# Mutating an antibody against a TerB family protein

The target is a TerB family tellurite resistance protein from Cyanobacteriota, or possibly one domain of it. The site is largely helical, with exposed hydrophobic side chains, several acidic residues and adjoining loops.

Target sequence: MTTQVLSSPPALDEMFAHVWTAGHLTRDERKTLMSVVLSSTLSAEEKEVLDRIFHAVRRGWLKILD

The binder is an antibody Fv, which starts as: VH: QVQLQESGPGLVKPSETLSLTCTVSGGFDVERPQLLGWIRQPPGKGLEWIGSIGPSGLAIYNPSLKSRVTISVDTSKNQFSLKMNSMTAADTAVYYCARGSYGRNKSGKTRFYFLVDYWGQGTLVTVSS VL: QSALTQPPSVSGAPGQRVAISCTGSSANIGRGRPIHWYQQLPRTAPKLLIYGSNNRPSGVPDRFSGSQSGTSASLVITGLQPEDEADYFCQSNGSSGVRTVFGTGTKVTVL

A model of the two together, with the target as the first chain:
């Protein structure tokens, strides 16, 4: 397999860590995460973490801050 | 500095729910990256991560256990807890509460994902009829 | 989720060098995720020994060192001492960075 796949954007794992420990997203982080959802290169685990984050936002457990 | 102490019953009957609490002396530092977690070790065997939770209450679980595990946090009491439903003899283990932290390199970028830097003493939970 | 693979045991005489391997999938290690190591002395809780592949916390002797390349990592103990007899576990954080995956564990025996 010679196709180069960006296994995660440069900031994705840092962003996950920040969201998980801080308990909020910035608008820029939300925009980045939404653009990453459109990528077919995400691992199953990364998809699960994203699903958990977006679910938490919908439920109001995770706030969007400017 | 930081000390973690597990509390809860040491004996649980099959099919019942395990409930453990961890008290974090020195409290939670909401301004620093941290995860609070539960890890277990069956006698004579290896370590198994159960799940972790941030101070905001956002949790992530081991996929093999998530259907019967709930972790919660009470920052006002400096405590977090584990509930595990439908206990069986295979769940007999020492249960550790733990604090994970997040390392940074010299440039300030986060390069060391969550590592466990503080462990509780562990509490043996036996599942027996 | 796959556990990280470690040899079940290694042994050495005092003063010798032992190495413990830790092998994972490309999802766990090959994506540049760092490996951490823990020492568990008999009947005690584990403690952090090496973090971020090769960093020693304060109080860990320099005879412990770590390295990582590709999907493999290694913990090396030089100048083996009787008190090093313990179980050793590696750890990664999955492809997302927020999960925790332990290795199968290695018992070090000092002869």

Numbering runs sequentially along each chain, without an antibody numbering scheme. Every structure and every effect on binding described here comes from computation, not from experiment.

At the start, heavy-chain L35, L58 and I60 rest against target W20, while light-chain V98 meets target F16, W20 and V49. Light-chain S95 and S96, in CDR-L3, hydrogen-bond to target E45. Salt bridges join light-chain R31 to target E46, light-chain R33 to target D13, and heavy-chain K66 to target E48.

Each design is made from, and compared with, the best one so far, called the template.

## Design 1

What do heavy-chain P55R and A59T do to the starting antibody?

Predicted affinity is higher, and this design becomes the template. In CDR-H2, P55 only grazes target T21, whereas R55 lies against target T21 and A22 and forms a backbone-to-backbone hydrogen bond with target W20. Replacing proline frees a backbone NH, which may allow that bond. T59 keeps alanine's backbone hydrogen bond to target R52 and adds side-chain bonding, though heavy-chain I60 loosens from target W20. Either mutation could supply the gain.

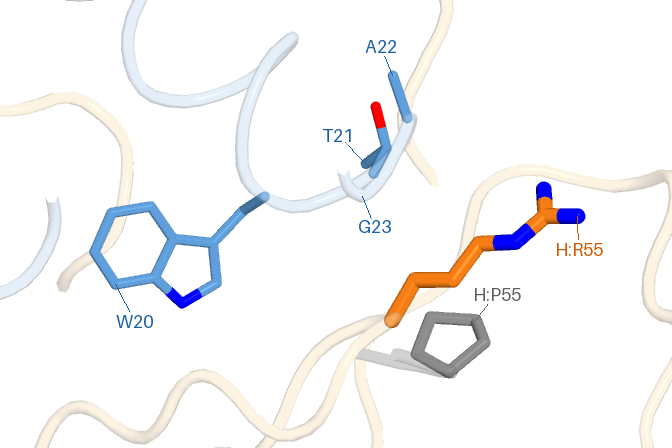
Heavy-chain P55R beside target W20, T21 and A22, with the old side chain gray, the new one orange and target residues blue. These views use one predicted model apiece and draw its polar contacts as dashes; the description keeps to bonds found in a majority of the models.

## Design 2

How do heavy-chain L35K and Y102H fare alongside light-chain N93W and S96A?

The result is expected to be a weaker binder, so the template stays. In the template, heavy-chain L35 and Y102 touch target W20 and T21 respectively, light-chain S96 bonds to target E45, and light-chain N93 brushes it. The variant cannot be placed reliably. A lysine charge against the tryptophan ring is one plausible cost, but no mutation is isolated.

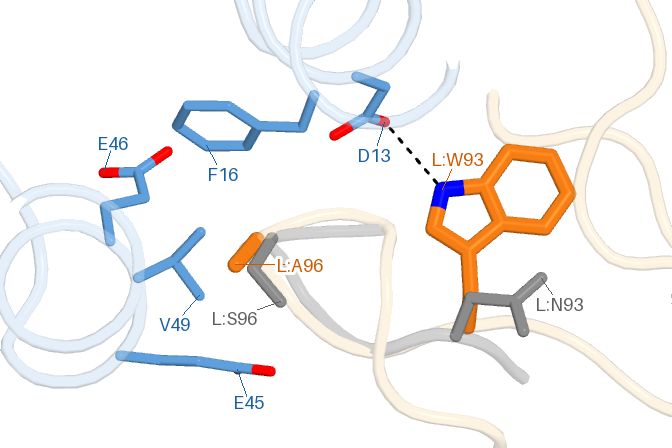
Light-chain S96A and N93W with target F16, E45 and V49.

## Design 3

Does pairing heavy-chain S56G with F112Y make a difference?

Predicted affinity is about the same, and the template is unchanged. Glycine gives up most of serine's contact with target G23, and Y112 loses phenylalanine's packing on target E14 and A17. Gains elsewhere may compensate: heavy-chain I60 returns to target W20, and heavy-chain R104 and R111 engage target E14.

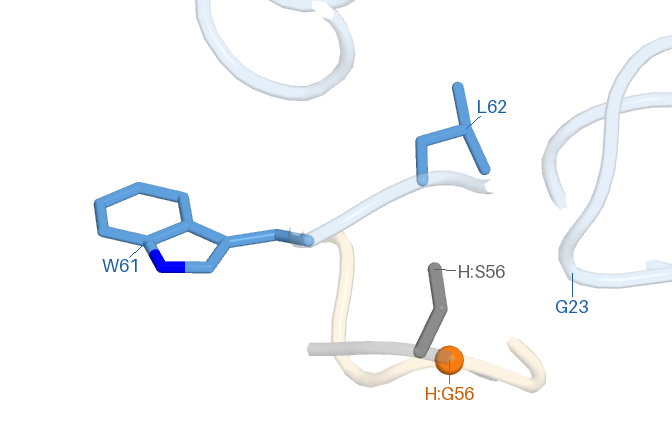
Heavy-chain S56G near target G23, W61 and L62.

## Design 4

What about heavy-chain F112Y alone?

It is predicted to be tolerated, with no real gain, and is not kept. This CDR-H3 ring again leaves target E14 and A17, now just skimming target T3. The phenylalanine's packing therefore seems to contribute little.

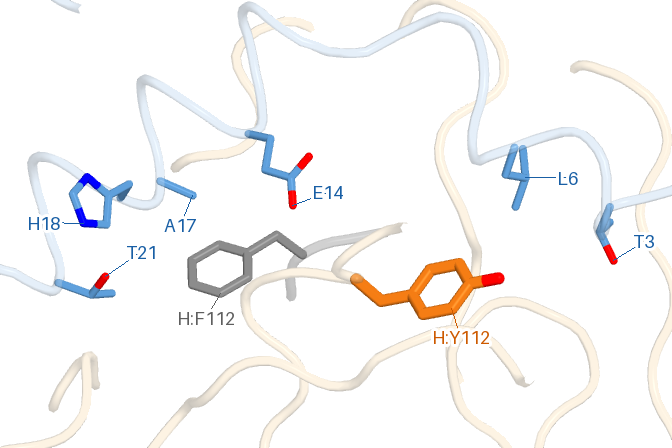
Heavy-chain F112Y with target T3, E14 and A17.

## Design 5

What follows from heavy-chain R111K with light-chain R33Y, S96G and V98L?

Predicted affinity is much lower, and the design is dropped. The template has salt bridges from heavy-chain R111 to target E14 and from light-chain R33 to target D13, while light-chain S96 and V98 cover target F16 and V49. No dependable structure shows what replaces these. Tyrosine cannot keep a salt bridge and glycine lacks serine's hydroxyl, so lost polar contacts may be responsible.

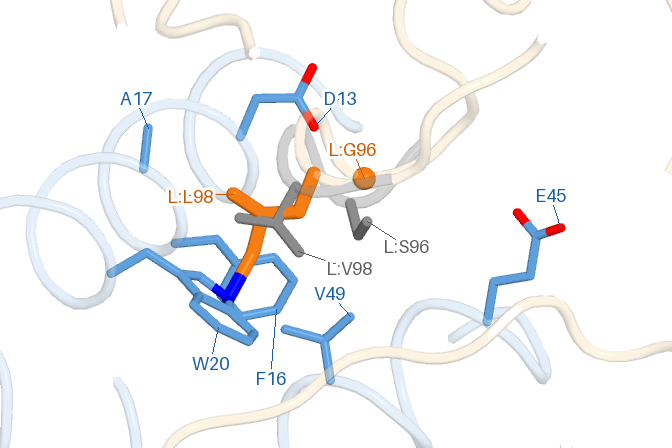
Light-chain V98L and S96G with target F16, W20, E45 and V49.

## Design 6

How does the interface respond to light-chain S95K and V98Y?

The pair is predicted to be severely damaging and is discarded. S95 hydrogen-bonds to target S43 and E45, and V98 sits on the hydrophobic patch of target F16, W20 and V49. The new arrangement is uncertain, but lysine may be too long to reproduce serine's bonds, and tyrosine too bulky for the patch.

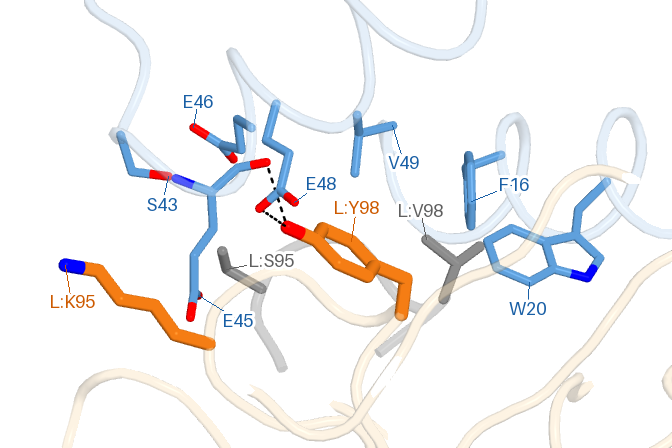
Light-chain V98Y and S95K with target F16, W20, S43 and E45.

## Design 7

What is the effect of light-chain G97L?

This is expected to be a far weaker binder, so glycine stays. G97 has only marginal contact with target D13 and E45, and the variant has no trustworthy pose, so contacts do not explain the loss. CDR-L3 may need glycine's backbone freedom here, or lack room for leucine.

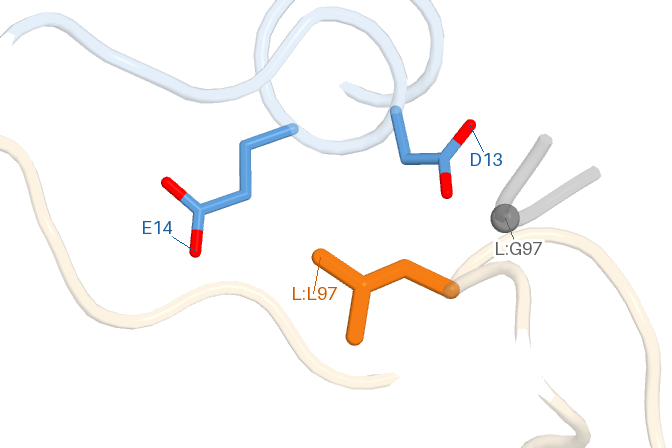
Light-chain G97L near target D13 and E14.

## Design 8

Where does combining heavy-chain I60P with light-chain S96D lead?

Predicted affinity is far lower, and the template stands. Heavy-chain I60 lightly touches target W20 and V49, while light-chain S96 hydrogen-bonds to target E45. With no reliable model of the variant, two explanations remain open: aspartate may repel the glutamate, and proline may distort CDR-H2.

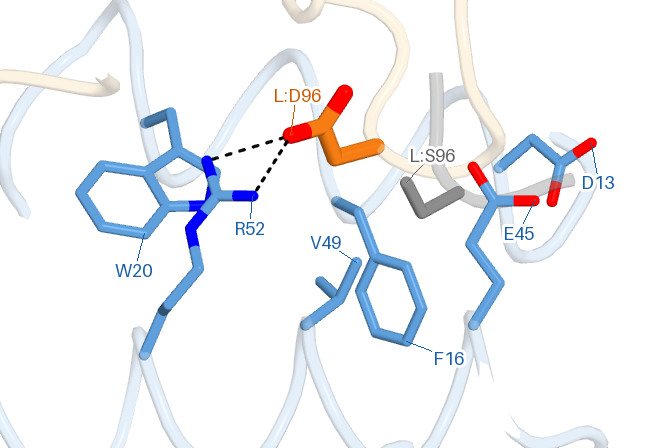
Light-chain S96D with target D13, F16, E45 and V49.

## Design 9

How does light-chain G94I compare with the template?

It is predicted to be damaging and is left behind. G94 scarcely reaches target E45, and the isoleucine's contacts cannot be assigned. A branched side chain may disturb the loop shape that presents neighbouring S95 and S96 to the target.

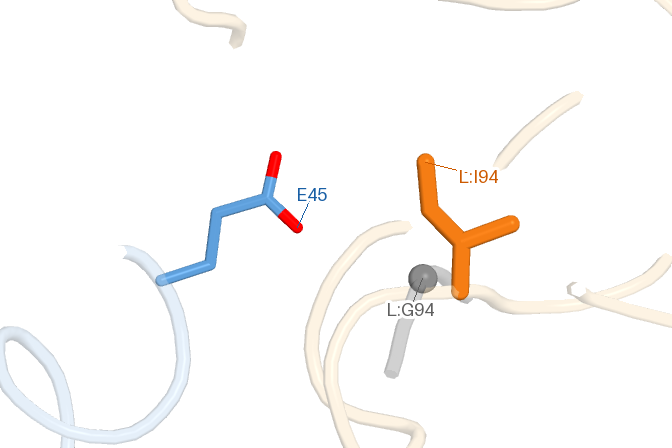
Light-chain G94I beside target E45.

## Design 10

What happens with heavy-chain G57R?

The mutation is predicted to be advantageous and enters the template. Glycine has no lasting target contact, but arginine reaches target W61, whose broad ring suits a long, cationic side chain. Nearby, heavy-chain S56 gains a hydrogen bond to the backbone of target G23, and heavy-chain L58 meets target V19. Together these apparently outweigh the lost backbone bond between heavy-chain T59 and target R52.

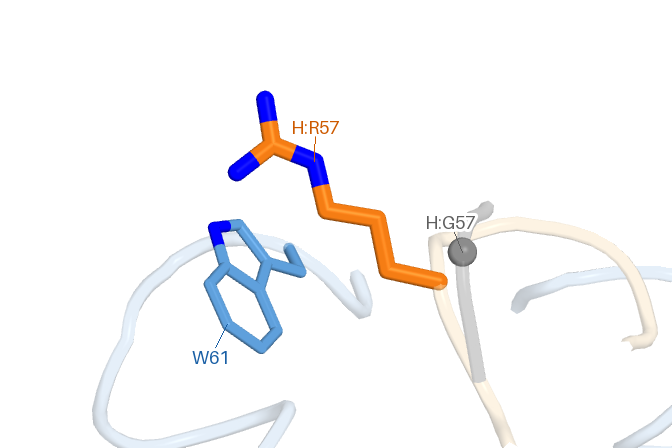
Heavy-chain G57R beside target W61.

## Design 11

Do heavy-chain P33R and light-chain S96T shift the prediction?

Predicted affinity is essentially unchanged, so the template remains design 10. Heavy-chain R33 rests on target T21, as proline does. Light-chain T96 keeps the hydrogen bonds to target E45 and, with its extra methyl group, also touches target F16 and E46. Gains elsewhere include a salt bridge from light-chain R99 to target E45, but light-chain S95 loses its bond to target S43. Added contacts need not bring a net benefit.

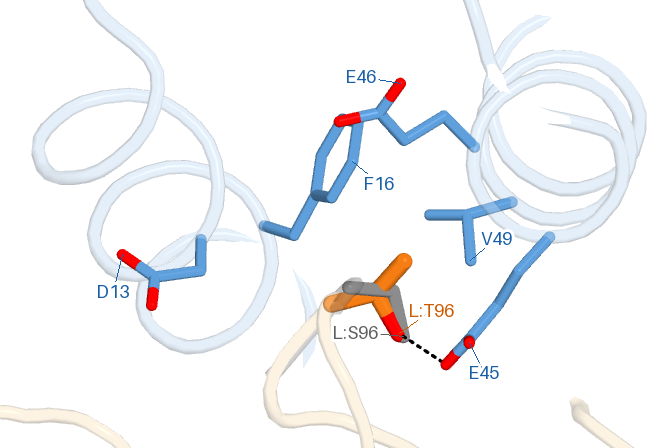
Light-chain S96T with target F16, E45, E46 and V49.

## Design 12

How does light-chain S96R fare?

Predicted affinity is lower, and serine is retained. Arginine forms salt bridges with target D13 and E46 and lies against target L12 and F16. However, serine's hydrogen bonds to target E45 disappear, as does the bond from light-chain S95 to target S43. That close-fitting network seems to be worth more than the new charge pairs.

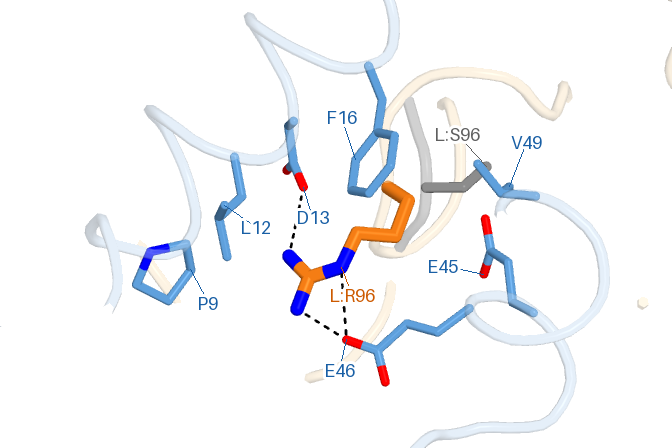
Light-chain S96R among target L12, D13, F16, E45 and E46.

## Design 13

What if heavy-chain P33R comes with light-chain V98L?

This design is expected to be a stronger binder and becomes the template. Light-chain L98 keeps valine's contacts with target F16, W20 and V49, though not A17, while heavy-chain R33 has less contact with target T21 than proline does. Light-chain R33 now presses on target D13, and light-chain R99 gains a backbone hydrogen bond to target E45. Leucine may fill the patch better, but its effect is not isolated. Its presence in design 5 shows why a group's outcome cannot be assigned to each member.

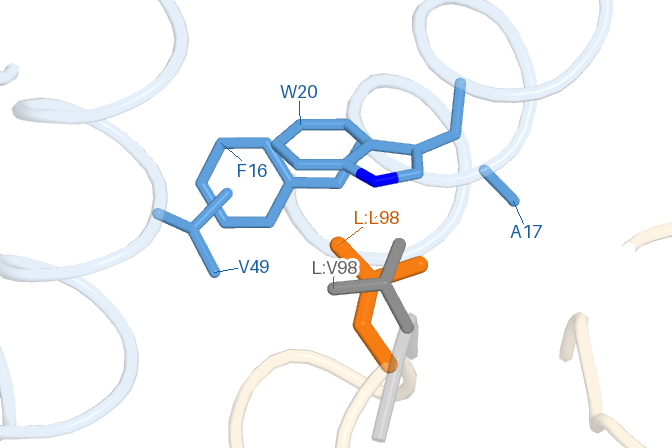
Light-chain V98L with target F16, A17, W20 and V49.

## Design 14

What comes of heavy-chain S56A together with light-chain S96T?

The combination is predicted to be advantageous, and both mutations carry forward. Heavy-chain A56 gives up hydrogen bonds to the backbone of target G23 and W61, stays against G23 and adds nonpolar contact with target L62. Light-chain T96 preserves the bonds to target E45 and extends its packing to target E46 and V49. Closer packing may offset the salt bridges lost by heavy-chain R104 and R111. Since S96T also appears in the neutral design 11, it cannot simply take the credit.

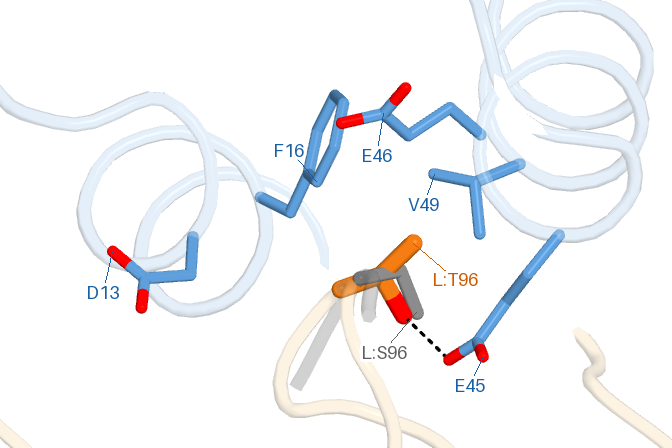
Light-chain S96T near target F16, E45, E46 and V49.

## Design 15

How do heavy-chain E31S, R32V and G103R behave with light-chain N54S?

Predicted affinity is higher, making this the new template. None of the new residues holds a steady target contact, and of the old ones only heavy-chain R32 brushes target T21. The effect appears indirect: heavy-chain R33 and R104 gain salt bridges to target E14, and heavy-chain Y102 hydrogen-bonds to it. CDR-H1 and CDR-H3 may settle differently, though which mutation causes this is unknown.

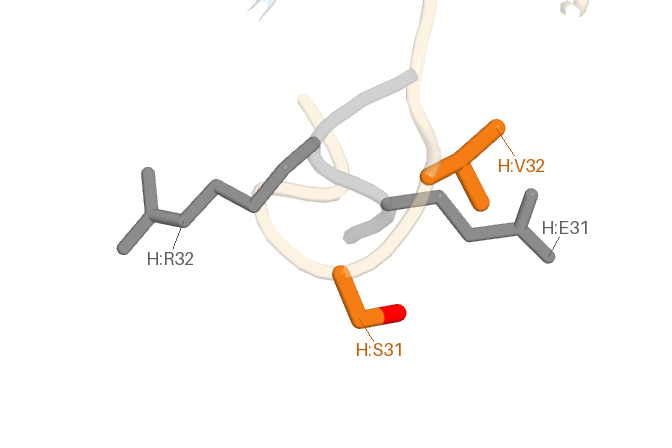
Heavy-chain R32V and E31S, with the old binder laid onto the new pose and no target residue close enough to draw.

## Design 16

What do heavy-chain L35E and light-chain L98I change?

They are expected to give a much weaker binder and are not adopted. Light-chain I98 touches the same hydrophobic patch as leucine. Heavy-chain position 35, however, moves from target W20 to T21, while heavy-chain R33 and Y102 lose their bonds to target E14 and heavy-chain Y113 loses its bond to target D13. The glutamate is the likelier cause, as it removes hydrophobic contact and adds negative charge facing an acidic site, but it is not tested alone.

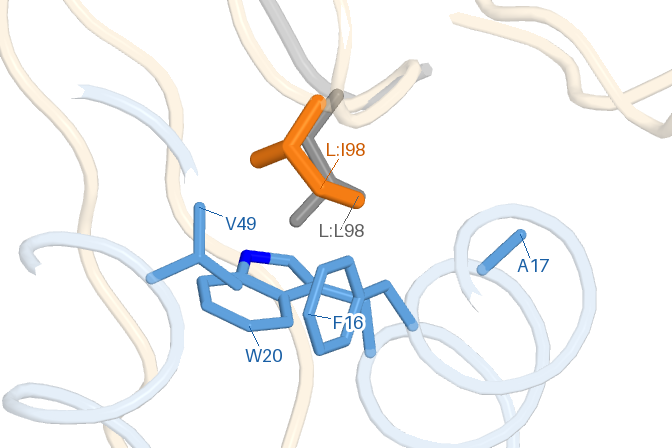
Light-chain L98I with target F16, W20 and V49.

## Design 17

What is the outcome of heavy-chain L58K plus light-chain L98R?

Together they are predicted to be highly damaging, and the template holds. Heavy-chain L58 lies on target V19 and W20, with a backbone hydrogen bond to the latter, and light-chain L98 covers target F16, W20 and V49. The variant's placement is unresolved, but burying charges against these nonpolar surfaces is probably costly.

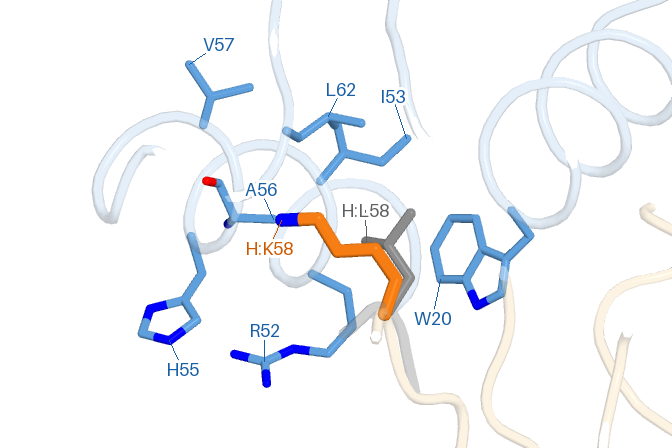
Heavy-chain L58K, with the variant laid onto the earlier design's pose, near target W20, R52, I53 and L62.

## Design 18

How does the template take heavy-chain R57Y and Y113W?

Predicted affinity is much lower, so neither is kept. Y57 still contacts target W61, though without arginine's charge. W113 touches target D13 and E14 but lacks tyrosine's hydroxyl and loses the hydrogen bond to D13. Heavy-chain R33 also loses its salt bridge to target E14. Aromatic packing seems a poor substitute for these polar interactions, although either mutation could dominate.

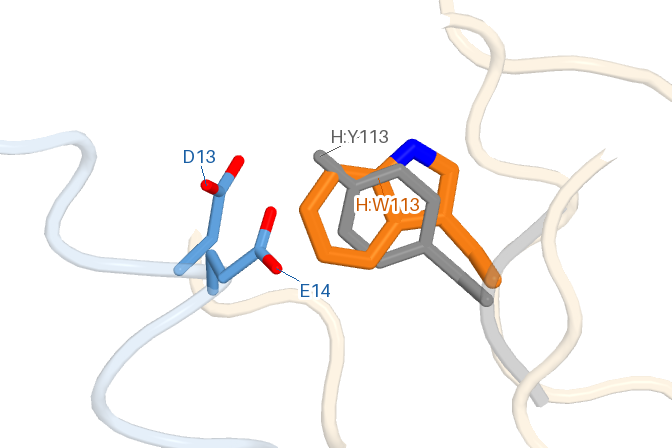
Heavy-chain Y113W beside target D13 and E14.

## What this target wants from a binder

Design 15 is the best overall, with a confidently modelled interface and a predicted affinity far higher than at the start. It carries heavy-chain E31S, R32V, P33R, P55R, S56A, G57R, A59T and G103R, and light-chain N54S, S96T and V98L.

Final sequence: VH: QVQLQESGPGLVKPSETLSLTCTVSGGFDVSVRQLLGWIRQPPGKGLEWIGSIGRARLTIYNPSLKSRVTISVDTSKNQFSLKMNSMTAADTAVYYCARGSYRRNKSGKTRFYFLVDYWGQGTLVTVSS VL: QSALTQPPSVSGAPGQRVAISCTGSSANIGRGRPIHWYQQLPRTAPKLLIYGSSNRPSGVPDRFSGSQSGTSASLVITGLQPEDEADYFCQSNGSTGLRTVFGTGTKVTVL

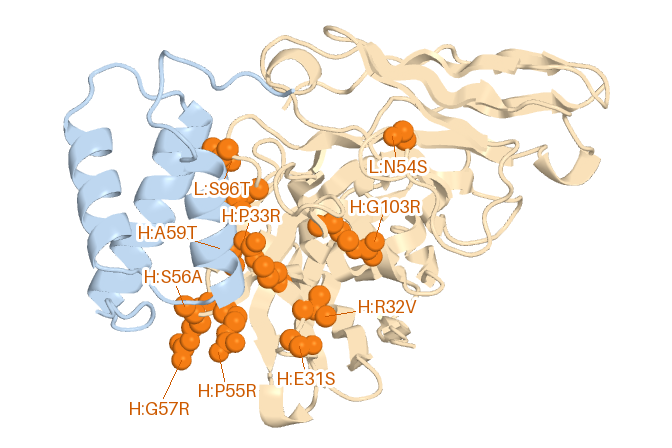
The whole final complex, with the target pale blue, the binder pale orange and side chains that differ from the start as orange spheres.

The predictions favor aliphatic side chains on the patch formed by target F16, W20 and V49, supplied by leucines at heavy-chain 35 and 58 and light-chain 98. Beside it, they favor a CDR-H2 that follows the target closely, with a backbone hydrogen bond from heavy-chain 55, a small residue at 56 and arginine at 57 against target W61. That arginine is the only gain traced to a single mutation.

The acidic surroundings are best matched by hydrogen-bond donors and well-placed positive charges. Target D13 pairs with heavy-chain Y113 and light-chain R33, target E14 with heavy-chain R33, Y102 and R104, and target E48 with heavy-chain K66. Target E45 takes light-chain R99 and small hydroxyl-bearing residues at light-chain 95 and 96.

The predictions disfavor bulky replacements for light-chain G94 and G97, and arginine at light-chain 96 despite its salt bridges. Less directly, since the evidence comes from combined mutations, they argue against charged or oversized residues on the hydrophobic patch, an acid facing target E45, and giving up the polar contacts to target D13 and E14.